Engineer: How does a binder cover greasy methionines and leucines that lie among charged lysines and glutamates? That is the problem at this mostly helical site on a DUF2769 domain-containing protein from Methanobacteriaceae.

The target: MDQFELALEKMSEMSEEQLKQLIDMEKEKICICRTCPTYNQCMTENNEALFCILGSNCEVDQVECICSQCPAHTNFEMKHESYCKDGSEKEQRLKDYK

The starting minibinder, our first working design: PSEEELEKRREFKEYIELLVSPFAYKPGPGASEEEYEEEVREYARELVEFLAKMLDIEMSEEEIEEEVEEAIELVKEIRRKRRQQ

In silico complex, binder last:
């Protein structure tokens, strides 16, 4: 079990309300998605971030990817290169099994 | 202390280690080590208060400060280890 899988397991133990509070905190303090050149107005209007965990529901026109510089990406041993266009780490890991 | 309280405290420590560690990989604010440490302190305090509430742990202000200082030291240790590699 790697650090990402451990994080998912711990998050699954939280209530919906607790998880929302944690996610809001992580968006503000750890996440760098809002500084990415690819970040767009749709994402702003929907307060989207932390794409490695949450993915995006917006249309994405990728300009430049900075996910390799993300503290969460490094610390949790994430294996993929981009998330806002390609989906969350969990979603991409599931595709890898297919 | 009861077995339940010991388990809550153990879970608290596990969450702290898991959730504070990513901060060690943030690029510094670019200005100073003091600004970096203040950001860690702010994050750690929010996290300690969130986790104590989530796990139903009563903490005095002194206990909160102790946990925050421990979290800051963990971040510093992770950064130090990265530089040795």
């Amino acid at each position: 079990m790697d650090q990402f899988e451990l994080a998912l397991e711990k998050m699954s133990e939280m209530s919906e309300e607790q998880l929302k509070q944690l996610i809001d905190m992580e968006k503000e303090k750890i996440c760098i998605c809002r500084t990415c050149p690819t970040y767009n107005q749709c994402m702003t209007e929907n307060n989207e971030a932390l794409f490695c965990i949450l993915g995006s529901n917006c249309e994405v026109d990728q300009v430049e990817c900075i996910c390799s510089q993300c503290p969460a990406h490094t610390n949790f041993e994430m294996k993929h290169e981009s998330y806002c266009k390609d989906g969350s780490e969990k979603e991409q890991r599931l595709k890898d099994y297919k | 202390p009861s077995e339940e309280e010991l388990e809550k405290r153990r879970e608290f420590k596990e969450y702290i280690e898991l959730l504070v560690s990513p901060f060690a990989y943030k690029p510094g604010p670019g200005a100073s080590e003091e600004e970096y440490e203040e950001e860690v302190r702010e994050y750690a305090r929010e996290l300690v208060e969130f986790l104590a509430k989530m796990l139903d742990i009563e903490m005095s202000e002194e206990e909160i400060e102790e946990e925050v200082e421990e979290a800051i030291e963990l971040v510093k240790e992770i950064r130090r280890k990265r530089r040795q590699q």

Analyst: Every structure and outcome here is computed, not measured.

Engineer: In binder helix 1, L18 touches target L6, A7, K10 and F76, and F23 touches target I30. In helix 2, Y43 hydrogen-bonds to target E26. Does L18F+F23I+Y43R raise, lower or preserve binding?

Analyst: It is predicted to preserve it, so the working design stays. The pose changes: F18 meets target E17, Q18 and Q21, I23 loses steady contact, and R43 pairs with target E13, perhaps compensating.

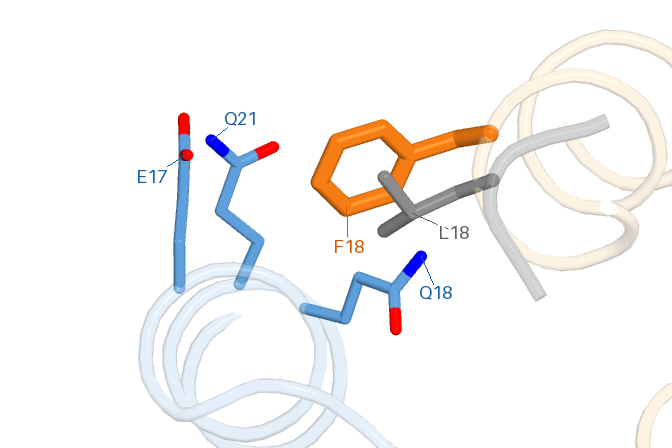
L18F near target E17, Q18 and Q21, with the old binder overlaid on the new pose (old side chain gray, new orange, target blue). Only one of the repeated predictions is pictured each time, with dashes for its possible hydrogen bonds; the discussion ignores those that don't recur across predictions.

Engineer: Binder S21 grazes target N75, loop residue K26 hydrogen-bonds to target K29's backbone, and helix 2's F50 and M54 cover target M14, Q18, Q21, L22 and M25. Before I order S21E+K26M+F50K+M54L, does it hurt binding?

Analyst: Yes, predicted binding suffers badly. No reliable pose emerges. Burying a charge at 50 is one possible cause.

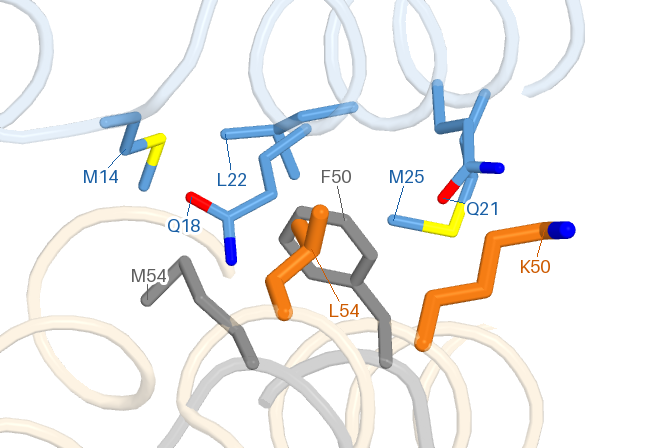
F50K+M54L beside target M14, Q18, L22 and M25.

Engineer: Binder E42 forms a salt bridge with target K29, and L47 touches target M25. Changing these along with K26 and F50, is binding lower or higher after K26E+E42I+L47F+F50I?

Analyst: Much lower, as modelled. The binder cannot be placed confidently, so contacts offer no explanation.

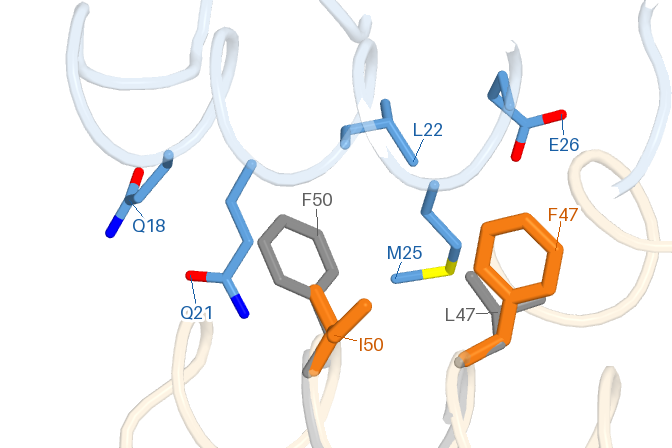
F50I+L47F overlaid on the earlier pose, near target L22, M25 and E26.

Engineer: Binder L19 touches target L22, near the L18 and F23 contacts already described. Is binding gained or reduced with L18V+L19F+F23M?

Analyst: Gained, by prediction, and this becomes the working design. V18 keeps target L6 and A7, M23 keeps target I30, and F19 spans target K10, M11, M14 and L22. The ring's reach may outweigh hydrogen bonds lost by binder Y15 and Y43, though its effect isn't isolated.

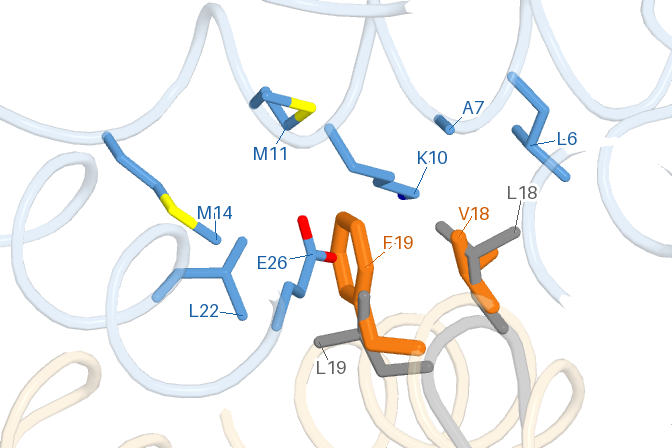
L18V+L19F with target L6, A7, K10, M11, M14 and L22.

Engineer: Binder F19 and F50 now both touch target M14 and L22, S21 grazes target N75, and helix 3's K81 has no steady partner. Is it correct that F19L+S21E+F50K+K81L outperforms the working design?

Analyst: No, it is predicted to underperform severely. No dependable pose forms, as in the earlier design containing S21E+F50K. Removing both rings plausibly strips away nonpolar packing.

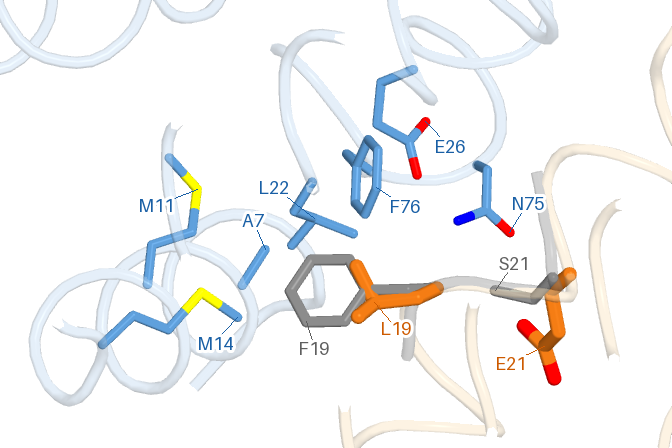
F19L+S21E near target M11, M14, L22 and N75.

Engineer: Binder P1, at the chain's start, and helix 3's E62, V68 and L74 make no lasting target contact. Would ordering P1G+E62K+V68T+L74E give me a better binder?

Analyst: No, an equivalent one is expected, so nothing carries forward. The replacements also stay off the target, which probably explains it.

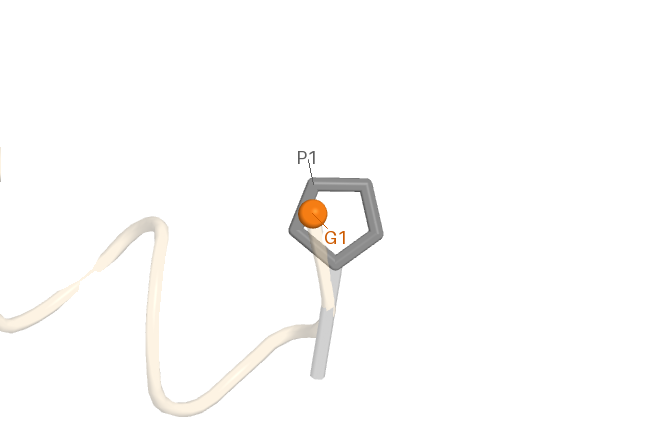
P1G, with no target residue close enough to draw.

Engineer: Binder Y15 touches target K10 and M14 and hydrogen-bonds to target E13. F50 covers the patch around target L22, while L51 and helix 3's E73 lack steady partners. Does Y15F+F50L+L51F+E73R raise, lower or preserve binding?

Analyst: It raises predicted binding and becomes the working design. F15 keeps the packing without the hydrogen bond. L50 retains target Q18, Q21 and L22, F51 takes over target M14, and F19 adds target A7. R73 stays free. Better-distributed nonpolar bulk may explain the gain, despite binder E11 nearing the like-charged target E13.

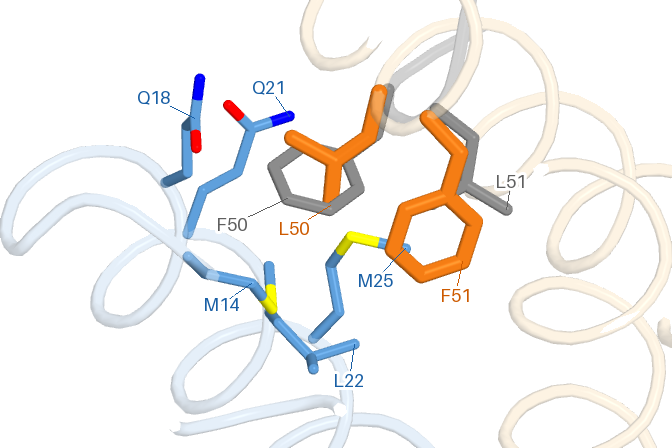
F50L+L51F against target M14, Q18, Q21 and L22.

Engineer: Helix 1's Y25 rests on target P71, T74 and N75, while F19 and L50 share target L22. Before F19Q+Y25H+L50M goes on the order sheet, does it hurt?

Analyst: Yes, computed binding suffers greatly. Q19 keeps only target L22 and M50 loses target Q18, although H25 adds a hydrogen bond to target N75. A polar amide probably cannot replace the ring at 19.

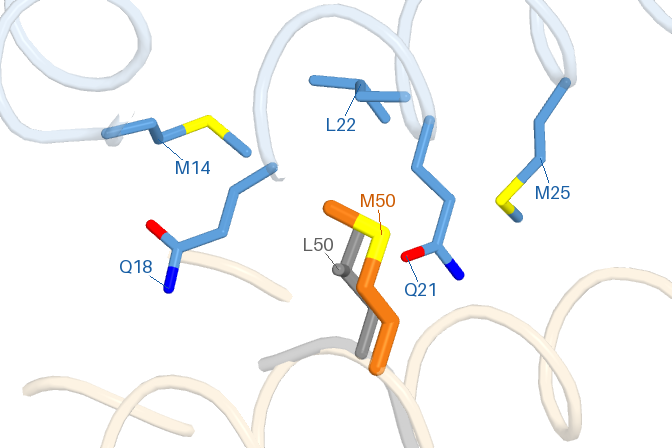
L50M beside target Q18, Q21 and L22.

Engineer: Binder S21 and Y25 lie by target N75, E46 on target M25, and L50 on target Q18, Q21 and L22. Is binding lower or higher after S21E+Y25R+E46L+L50I?

Analyst: Far lower, by prediction. L46 holds target M25, but R25 keeps only target P71, I50 only target Q21, and binder K26 loses its hold. New hydrogen bonds to target N75, including one from E21's backbone, apparently cannot repay the lost packing.

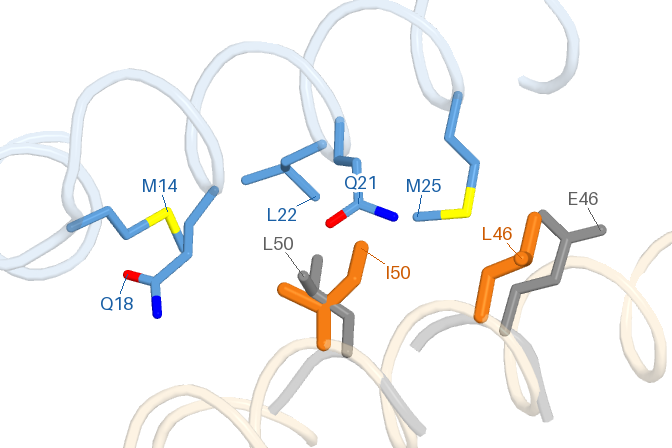
L50I+E46L near target Q21, L22 and M25.

Engineer: Binder E5 and I16 in helix 1 and loop residue A31 lack steady contacts, whereas E46 touches target M25. Is binding gained or reduced with E5Y+I16L+A31M+E46M?

Analyst: Neither; predicted binding is unchanged, and the working design stands. M46 still touches target M25 and the others remain free, though F51 loses target M14. Glutamate's carbon stem may already supply enough packing at 46.

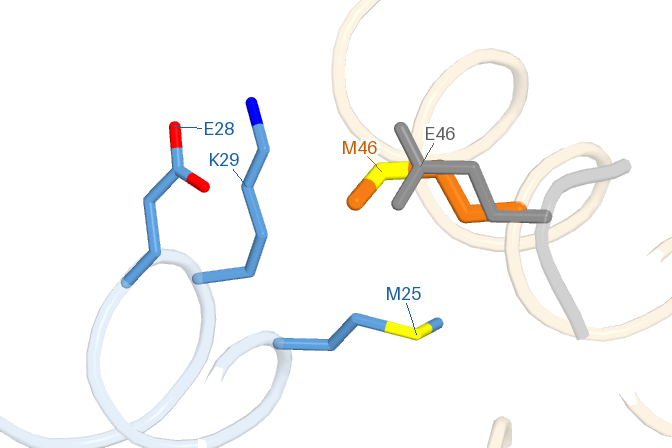
E46M with target M25, E28 and K29.

Engineer: Binder E14 forms a salt bridge with target K10, F15 touches target K10 and M14, P22 meets target I30, N75 and F76, and L47 meets target M25. Is it correct that E14W+F15S+P22S+L47I outperforms the working design?

Analyst: No, it underperforms in the predictions. W14 trades the bridge for target L6. The serines gain hydrogen bonds but lose target M14 and F76, and I47 merely brushes the target. Polar contacts seem a poor exchange for that nonpolar cover.

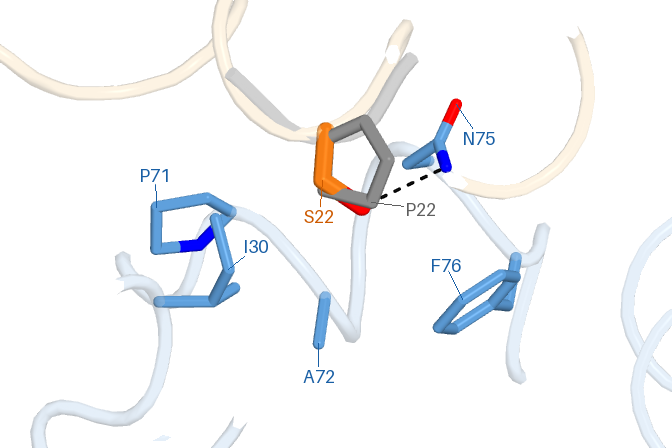
P22S beside target I30, N75 and F76.

Engineer: Binder S21 grazes target N75, E46 touches target M25, and helix 3's I78 is unengaged. Would ordering S21G+E46M+I78K give me a better binder?

Analyst: No, a predicted equivalent, so it isn't kept. G21 and M46 behave like their predecessors, K78 hydrogen-bonds to target N75, and P22 adds target P71. Competition from water may limit that bond's value.

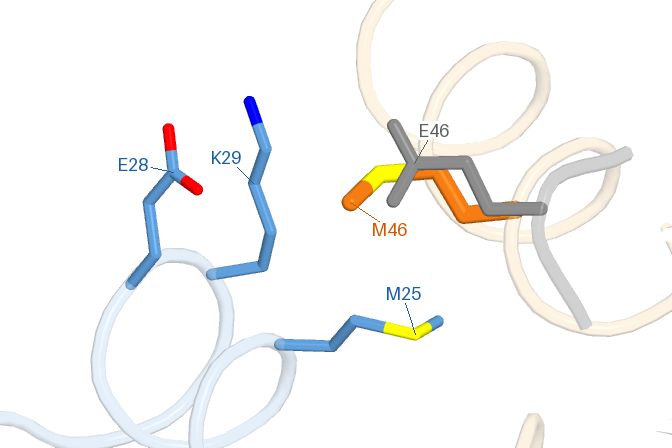
E46M near target M25, E28 and K29.

Engineer: Binder V18 touches target L6 and A7, S21 skims target N75, and M54 covers target M14 and Q18. Does V18N+S21N+M54E raise, lower or preserve binding?

Analyst: It lowers modelled binding. Both asparagines make only glancing contact. E54 keeps its packing and hydrogen-bonds to target S15; binder K53 gains a salt bridge while E42 loses one. Weaker nonpolar packing at 18 may contribute.

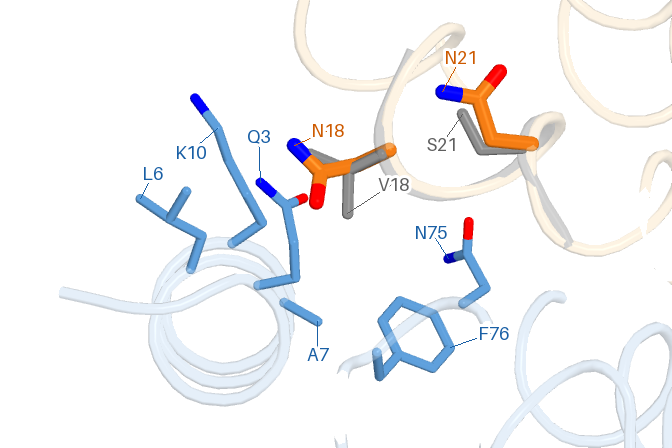
V18N+S21N with target L6, A7, K10 and N75.

Engineer: Binder E7 in helix 1, and I64 and I78 in helix 3, have no steady target partners. Before I order E7R+I64V+I78K, does it hurt?

Analyst: No, it's predicted to be essentially neutral, and the working design stays. R7 and V64 remain free. K78 again bonds to target N75 and P22 reaches target P71, apparently adding little.

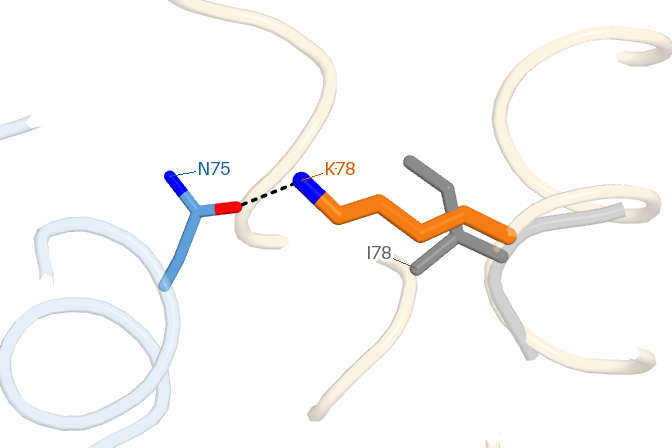
I78K beside target N75.

Engineer: Binder F19 spans target A7, K10, M11 and L22, K26 holds target K29 and P71, and E46 touches target M25. Is binding lower or higher after F19L+K26N+E46K?

Analyst: Much lower, as computed. L19 loses target K10 and M11, and N26 disengages, while K46 keeps target M25. Shorter side chains at 19 and 26 likely loosen separate parts of the interface.

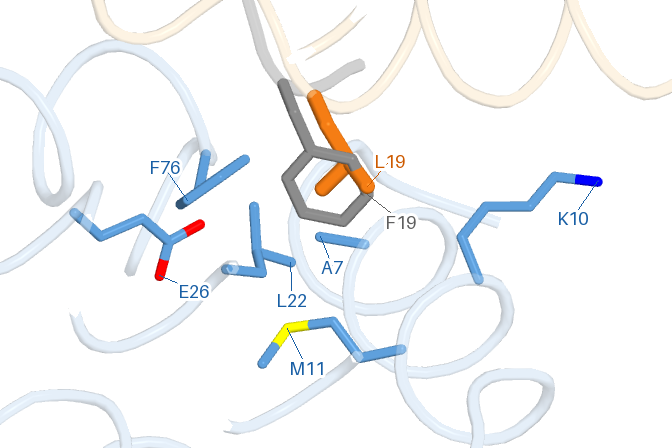
F19L among target A7, K10, M11 and L22.

Engineer: Besides F19's patch, binder E46 and L47 touch target M25, and F51 touches target M14. Is binding gained or reduced with F19I+E46Y+L47V+F51L?

Analyst: Sharply reduced, by prediction. I19 keeps only target L22, V47 loses steady contact, and L51 scarcely reaches target M14. Y46 adds a hydrogen bond to target Q21's backbone, but the smaller side chains probably leave gaps.

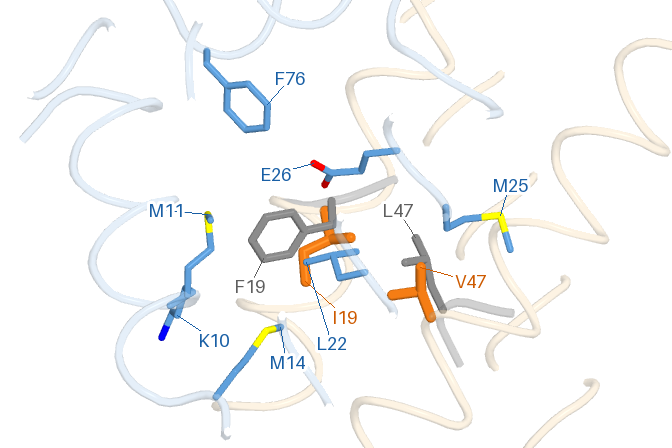
F19I+L47V near target M11, M14, L22 and M25.

Engineer: Which design is best overall?

Analyst: The one carrying L18V+L19F+F23M and Y15F+F50L+L51F+E73R. It has a confidently modelled interface and is predicted to bind far better than the start.

Its sequence: PSEEELEKRREFKEFIEVFVSPMAYKPGPGASEEEYEEEVREYARELVELFAKMLDIEMSEEEIEEEVEEAIRLVKEIRRKRRQQ

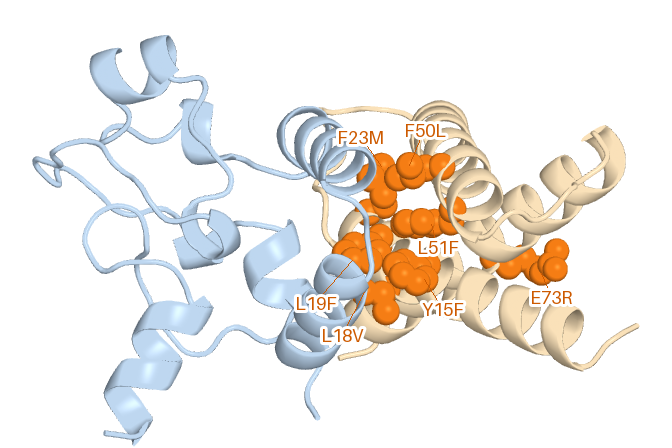
The final complex, with the target pale blue, the binder pale orange and side chains changed from the start as orange spheres.

Engineer: What does this target want from a binder?

Analyst: The predictions favor fitted nonpolar packing from two helices. In helix 1, that means F19 against target A7, K10, M11 and L22, flanked by nonpolar F15 and V18. P22 and M23 cover target I30, and Y25's ring lies on target P71. In helix 2, Y43 and L47 cover target M25, L50 meets target L22, and F51 and M54 share target M14. Among the polar contacts, keep acidic E14 and E42 opposite target K10 and K29, and K26 reaching target K29's backbone.

The predictions disfavor designs that shrink F19, put polar residues at binder 18 or 22, or place lysine, isoleucine or methionine at 50, though all these mutations come in groups, so individual blame is uncertain. Extra hydrogen bonds to target N75 and changes confined to non-contacting positions bring no clear predicted gain.